Nanobody variants against a bacterial aldolase

The target is 2-dehydro-3-deoxyphosphogluconate aldolase from Mammaliicoccus sciuri.

Target sequence: MSCQFELEHIGINTDNQSEALELANTLSEIFNLHPRHGQKSEFAGKYFECMKSPYLGRNGHIAMRTSNLEEAVKELKEKGIKFNTDTAAYDDHERLKNIYIDQEFGGFAIHILQSNI

Starting nanobody, numbered sequentially along the chain: EVQLVESGGGVVQPGRSLRLSCAASGFRFSRSGMHWVRQAPGKGLEWIGNIKISGKKDYNPSLKSLVTISRDDSTNTLYLQMNSLRAEDTAIYYCARINPFPPEDDPDFGPSWGKGTLVTVSS

Predicted complex (target, then binder):
């Protein structure tokens, strides 16, 4: 009974709103993606999140998604993976929606999202 | 509905200490990081610090020696202890639930703010 994971997006650190917007627009032009404005980020399509300020992970972050995040976290904990509980986000029904693994991977922070589908 | 209600403000003399409380309801308090923020007259918001789900704390470096944040998950209460108060600490003090790690920019995970409590430090 192995949980399945898919790449969701990549977070790229920038220093401010202007740099984040410029990077997102550049990536959108290069790859024919739709830019989107967010509160913490400027997005290029569904793949690239350009942070308006530095965030977790010295090189950026990688988001994975899975269909049952609570079960995935349980299984990974049984394999010895440690999670940063301070990063846990729960919805109004107390379901876990997002959590970071408590280490960096090649300078990237990795987090796992609950897929809605 | 998320509700955050600050209390404990008032007029205090310079050099005194004051403890503010924030009563929380409408969400699982023990699963949320909490913040204190203040706004002095005519100035912008100044972050004071946070306390995480784990109980770990971060402080604004300029205020670190003057304040202590604590939480009591059994009473859903956040606290700010302020010591050696100065006239420049006069401000409206807000508690906030800010989720720094939302699933993308989901508006359902936006910050929640209290109404604030006024602290006036005056001789």
């Amino acid at each position: 009974m192995s949980c399945q994971f898919e790449l969701e997006h990549i977070g790229i650190n920038t220093d401010n709103q202007s740099e984040a917007l410029e990077l997102a627009n550049t990536l959108s032009e290069i790859f024919n993606l739709h830019p989107r404005h967010g509160q913490k980020s400027e997005f290029a399509g569904k793949y690239f999140e350009c942070m308006k300020s530095p965030y977790l992970g010295r090189n950026g972050h990688i988001a994975m998604r899975t269909s049952n995040l609570e079960e995935a976290v349980k299984e990974l904990k049984e394999k010895g993976i440690k999670f940063n509980t301070d990063t846990a986000a729960y919805d109004d029904h107390e379901r876990l929606k997002n959590i970071y693994i408590d280490q960096e991977f090649g300078g990237f922070a990795i987090h796992i999202l609950q897929s809605n589908i | 509905e998320v509700q955050l209600v600050e209390s404990g403000g008032g007029v205090v003399q310079p050099g005194r200490s004051l403890r503010l409380s924030c009563a929380a309801s409408g969400f699982r308090f023990s699963r949320s990081g909490m913040h204190w923020v203040r706004q002095a007259p005519g100035k912008g918001l100044e972050w004071i610090g946070n306390i995480k789900i784990s109980g770990k704390k971060d402080y604004n470096p300029s205020l670190k020696s003057l304040v202590t944040i604590s939480r009591d998950d059994s009473t859903n209460t956040l606290y700010l202890q302020m010591n050696s108060l100065r006239a420049e600490d006069t401000a409206i003090y807000y508690c906030a639930r800010i989720n720094p790690f939302p699933p993308e920019d989901d508006p359902d995970f936006g910050p929640s703010w209290g109404k604030g409590t006024l602290v006036t430090v005056s001789s």

All structures and binding outcomes here are a computer model's predictions about the interface, not measurements.

1. What does F109L, in the binder's CDR3 loop, do to the starting design? Result: Predicted affinity rises, and this variant becomes the current lead. Phenylalanine lies against target A89, Y90 and K97, while the smaller leucine keeps only A89 and K97. Elsewhere, binder R97 gains a salt bridge to target D92, although binder D108 nears the like-charged target D91 and two polar links are lost, from binder R28 to target E94 and binder P100 to target Y55. The benefit may come from how the loop settles around leucine.

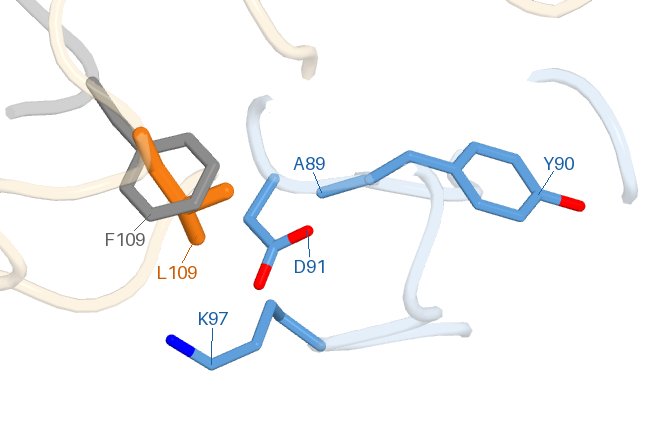
F109L beside target A89, Y90, D91 and K97, with the old side chain in gray, the new one in orange and target residues in blue. Only one of the repeated predictions is pictured each time, with dashes for its possible hydrogen bonds; the discussion ignores those that don't recur across predictions.

2. How does the current lead respond to E104S in CDR3? Result: The edit is predicted to impair binding and is dropped. Glutamate rests against target G38, K40 and F43 and hydrogen-bonds to the backbone of Q39 and K40. With serine, the model cannot place the binder reliably. A short, neutral side chain probably cannot replace a carboxylate reaching into this target loop.

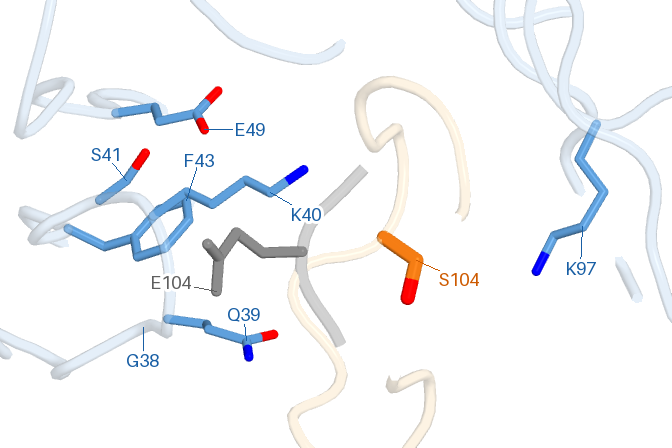
E104S with target G38, Q39, K40, S41 and F43.

3. What happens with R31K/E104D, which keeps both charges while changing CDR1 and CDR3? Result: This variant is predicted to bind more weakly, so neither edit is kept. Lysine meets target Y90 as arginine does. Aspartate retains the glutamate's contacts and adds packing against target Q39 and a hydrogen bond to the S41 backbone, but it sits near the negative E49. Repulsion could contribute, though the effects of the two edits cannot be separated.

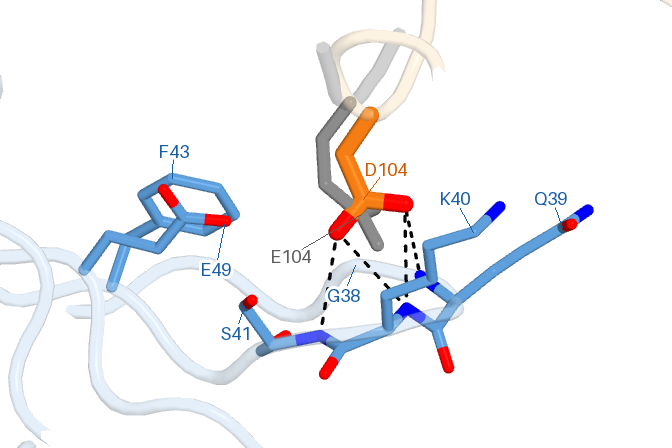
E104D among target G38, Q39, K40, S41, F43 and E49.

4. Does it matter if N99D turns a CDR3 amide into an acid? Result: Predicted affinity falls sharply, and the current lead stands. Asparagine sits against target A89, whereas the aspartate variant has no dependable modelled position. The two side chains are similar in size, so the likely cost is the new charge or the loss of a hydrogen-bond donor.

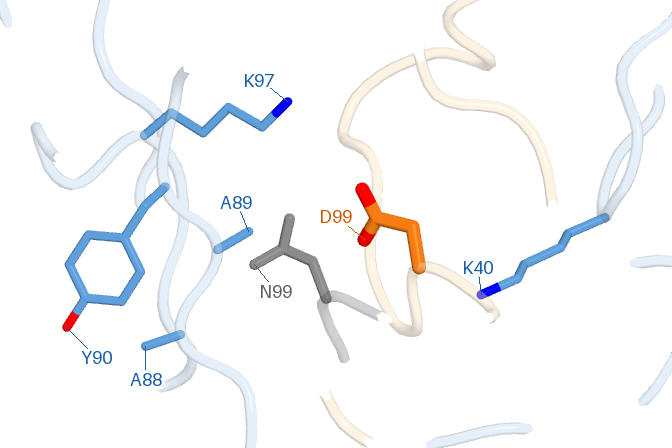
N99D near target K40, A88, A89, Y90 and K97.

5. What comes of exchanging one positive CDR1 residue for another with R28K? Result: Predicted binding is about the same, and the edit is not carried forward. Both residues lie against target E94 and make a backbone hydrogen bond with it, an arrangement that seems not to need arginine's guanidinium group.

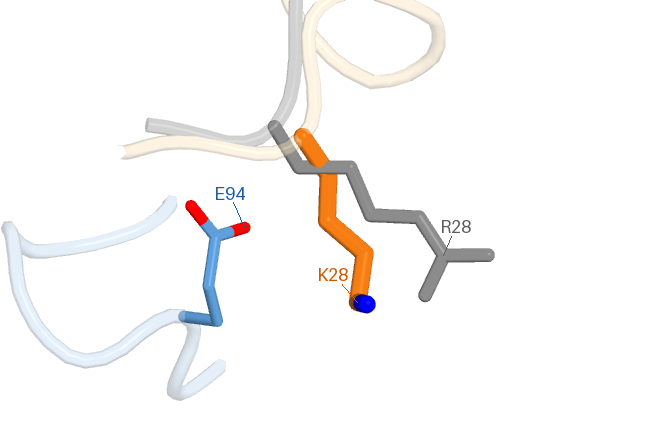
R28K next to target E94.

6. How does the binder fare when P103A removes a proline ring from CDR3? Result: It is predicted to bind far more weakly, so proline stays. The ring nestles against target N98 and L113, and with alanine the binder's placement becomes uncertain. Proline may supply both a nonpolar contact and a backbone restraint that aims the neighbouring binder E104.

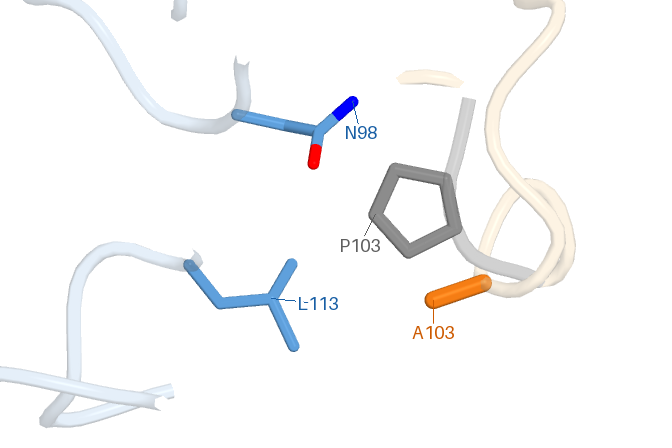
P103A with target N98 and L113.

7. And what of the same substitution one position earlier, P102A? Result: This edit is predicted to improve binding and joins the current lead. Alanine preserves the backbone hydrogen bond to target K40. Binder R28 regains its salt bridge to target E94, binder P100 regains its backbone hydrogen bond to target Y55, and binder E104 adds a hydrogen bond to the backbone of target S41. A less constrained backbone here may let the neighbours fit better.

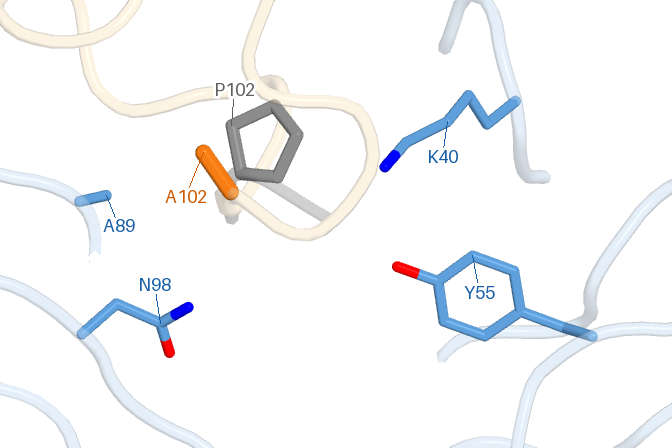
P102A amid target K40, Y55, A89 and N98.

8. What follows when R97F/D106S removes two opposite charges from CDR3? Result: Predicted affinity falls steeply, and both edits are discarded. In the current lead, binder R97 forms a salt bridge with target D92, and binder D106 forms one with target K97. Neither replacement can make such a pair, which may explain why the model finds no convincing complex. The blame cannot be assigned to either edit alone.

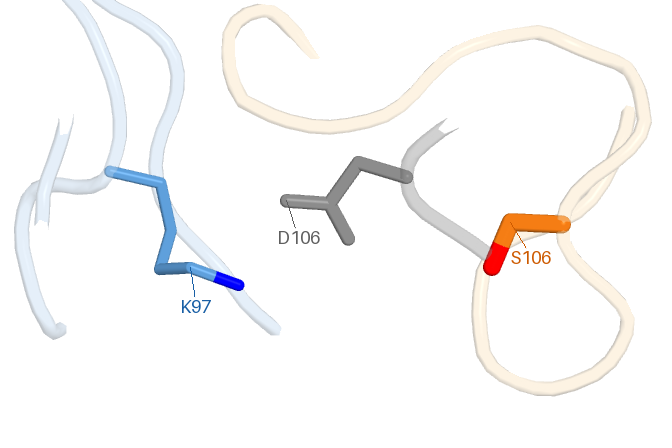
D106S near target K97, with the variant laid onto the earlier design's pose.

9. Which way does K52R/D108W, spanning CDR2 and CDR3, move the prediction? Result: The pair is predicted to impair binding and is set aside. Arginine adds a salt bridge to target D86, which lysine only leans against, and binder I53 also gains contact there. Tryptophan rests on target D92, giving up aspartate's salt bridge to target K97. Binder R97 loses its bridge to target D92, and binder N99 its contact with target A89. The CDR3 losses plausibly outweigh the CDR2 gains.

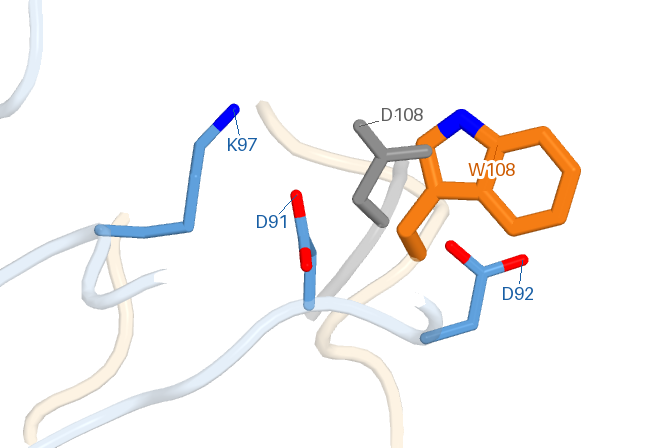
D108W beside target D91, D92 and K97.

10. What is the effect of adding a side chain in CDR1 with G26Q? Result: Predicted affinity hardly moves, and glycine is retained. Glycine only grazes target D92 and glutamine makes no consistent contact, suggesting that this position is peripheral to the interface.

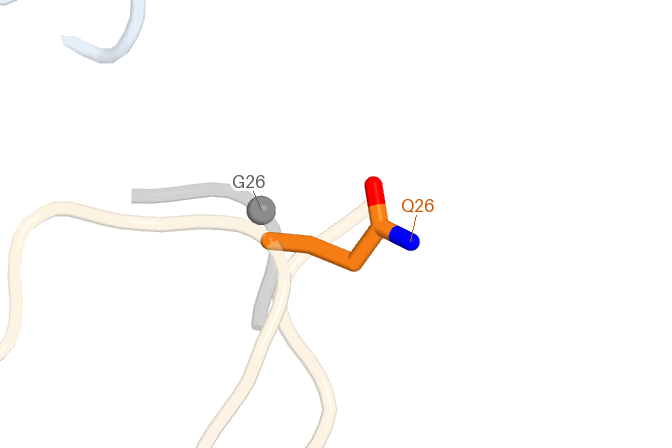
G26Q, with no target residue close enough to be drawn.

11. How does D106E/D108K, lengthening one CDR3 acid and reversing another's charge, turn out? Result: The variant is predicted to bind much more weakly and is not adopted. Both aspartates form salt bridges with target K97, and after the edits no reliable binding arrangement emerges. Lysine could repel target K97 and glutamate could misplace its charge, but this variant alone cannot distinguish those effects.

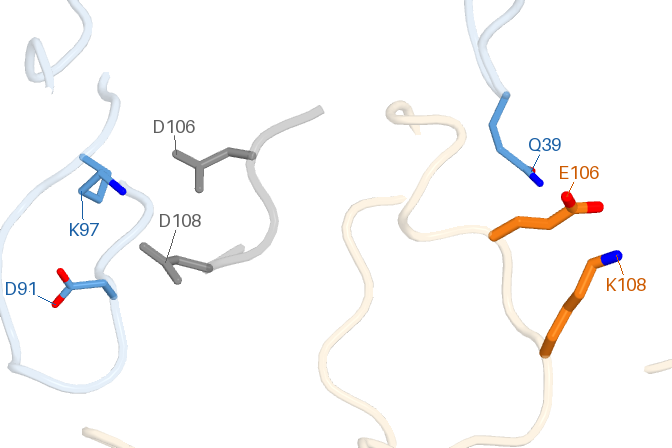
D106E/D108K near target Q39, D91 and K97, with the variant laid onto the earlier design's pose.

12. What does neutralising a CDR3 acid with D105Q do? Result: Predicted binding is essentially unchanged, so the current lead keeps aspartate. Its salt bridge to target R36 gives way to a glancing contact from glutamine. That bridge apparently adds little, perhaps because water competes well for both charges.

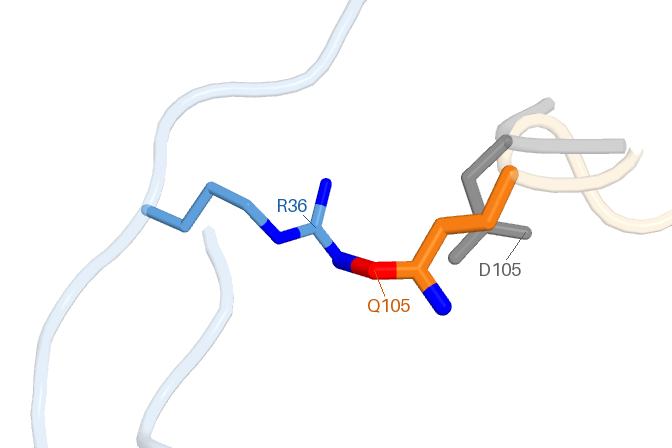
D105Q alongside target R36.

13. What happens with D108K on its own? Result: Predicted affinity falls, and the edit is rejected. Lysine loses the salt bridge to target K97 and merely brushes D92. The bridges from binder D106 to target K97 and binder R97 to target D92 also vanish, as does binder N99's contact with target A89. The reversal seems to unsettle a network of charges. The drop is smaller than in variant 11, implying that D106E adds to the damage there.

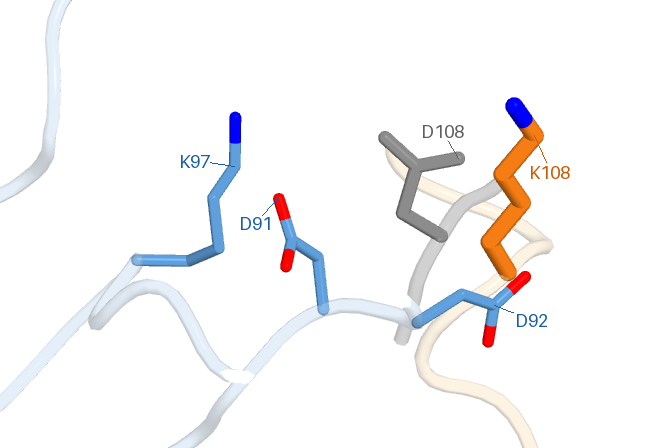
D108K with target D91, D92 and K97.

14. Does a hydroxyl on a CDR3 aromatic ring, F101Y, change anything? Result: The variant is predicted to bind more tightly and becomes the current lead. Tyrosine keeps phenylalanine's contacts with target L56, T87 and Y100 and its backbone hydrogen bond to N98. It also restores packing against target Y55, seen in the starting design, while binder N99 loses contact with target A89. A ring with a polar tip may suit this partly polar, partly hydrophobic patch.

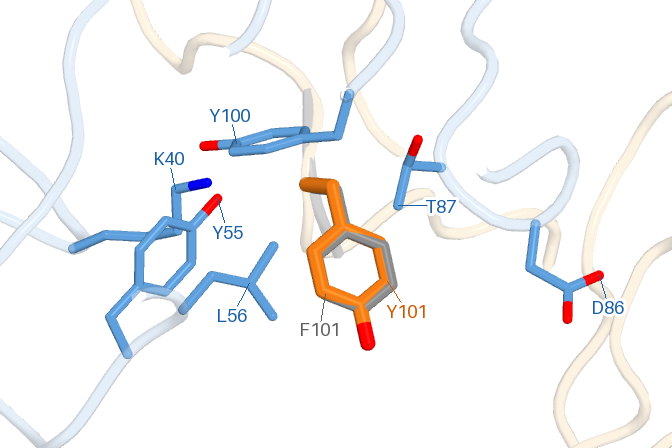
F101Y among target Y55, L56, T87 and Y100.

15. How do two small hydroxyl residues in CDR3, N99T/D108S, compare with the current lead? Result: Together they are predicted to impair binding, and neither is kept. Threonine lies against target A89, replacing asparagine's hydrogen bond to the A88 backbone. Serine removes a like charge beside target D91 but also the salt bridge to K97, and only skims both. Binder R28 gains a backbone hydrogen bond to target E94. Either lost polar link could account for the decline.

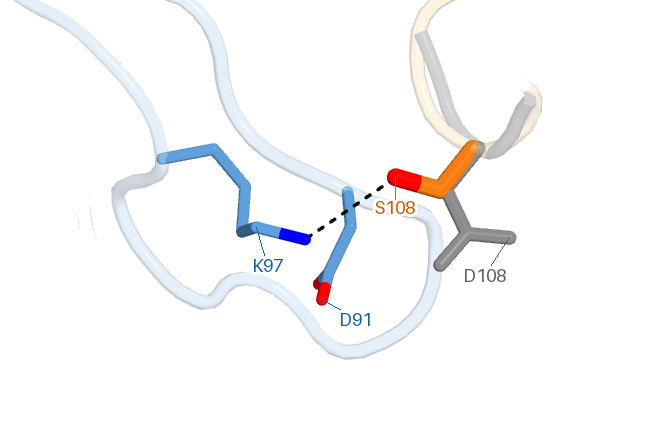
D108S near target D91 and K97.

16. What if I53D puts an acid in place of a hydrophobic CDR2 residue? Result: There is a large fall in predicted affinity, and isoleucine stays. It lies against target D86 and makes a backbone hydrogen bond to it. Aspartate instead brings a negative charge beside that acid, and binder S54 loses its own backbone hydrogen bond to target D86. Repulsion probably disrupts the loop's hold.

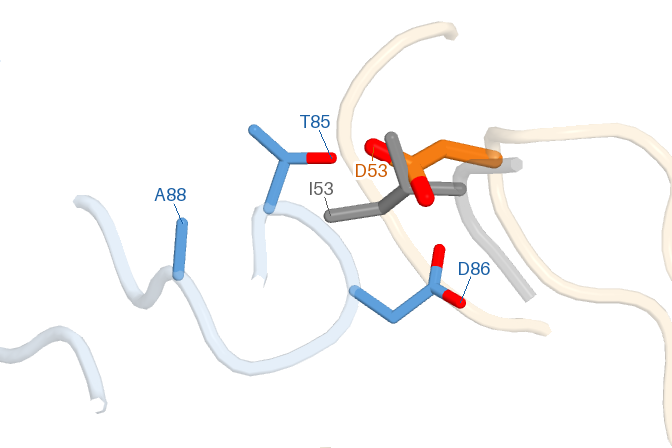
I53D beside target T85, D86 and A88.

17. What does R28K/R31N, replacing two CDR1 arginines, bring? Result: Predicted affinity rises, and both edits enter the current lead. Lysine stays against target E94 without the salt bridge, and asparagine keeps the contact with target Y90. Binder N99 trades its hydrogen bond to the backbone of target A88 for packing against A89. These contacts do not readily explain the gain. Variant 5 hints that R31N matters more, but it tests R28K in an earlier lead.

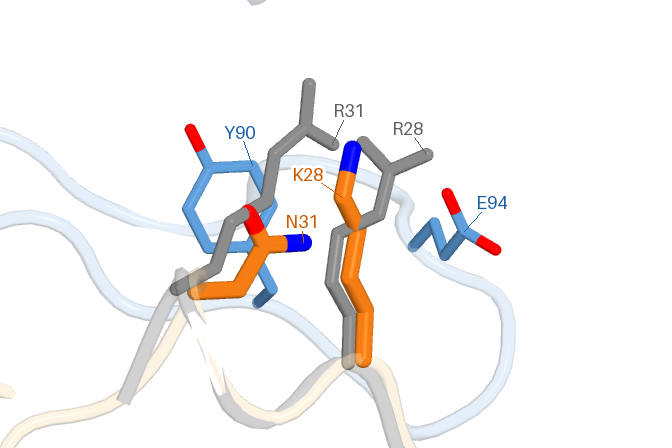
R28K/R31N with target Y90 and E94.

The best design overall is variant 17, which carries R28K/R31N/F101Y/P102A/F109L and is predicted to bind far more tightly than the start, with a confidently modelled interface.

Final sequence: EVQLVESGGGVVQPGRSLRLSCAASGFKFSNSGMHWVRQAPGKGLEWIGNIKISGKKDYNPSLKSLVTISRDDSTNTLYLQMNSLRAEDTAIYYCARINPYAPEDDPDLGPSWGKGTLVTVSS

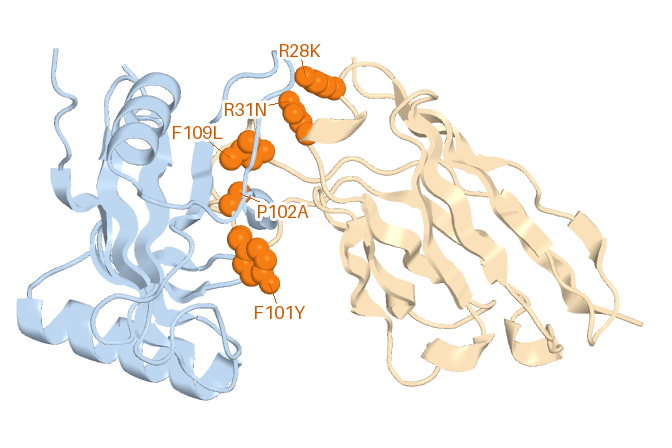
The whole final complex, with the target in pale blue, the binder in pale orange and side chains that differ from the start as orange spheres.

Against this target, the predictions favor an interface carried mainly by CDR3. They prefer tyrosine at binder position 101, against target Y55, L56, T87 and Y100, followed by alanine at 102 and proline at 103, the latter against target N98 and L113. Binder position 104 suits a glutamate that reaches the backbone of target Q39 to S41. Near target A89, the favored binder residues are a neutral asparagine at 99 and leucine rather than phenylalanine at 109.

The predictions also favor keeping the charge network, with binder R97 facing target D92 and binder D106 and D108 facing target K97. In CDR2, binder I53 and S54 hold target D86 through hydrogen bonds. In CDR1, binder K28 and N31 together are preferred to two arginines beside target E94 and Y90. Binder positions 26 and 105 each tolerate glutamine.

The changes to avoid, for predicted affinity, are an aspartate at binder position 53 or 99, alanine at 103, serine at 104 and lysine at 108. Every variant that replaces binder R97, D106 or D108 is predicted to bind more weakly, though most of that evidence comes from paired edits.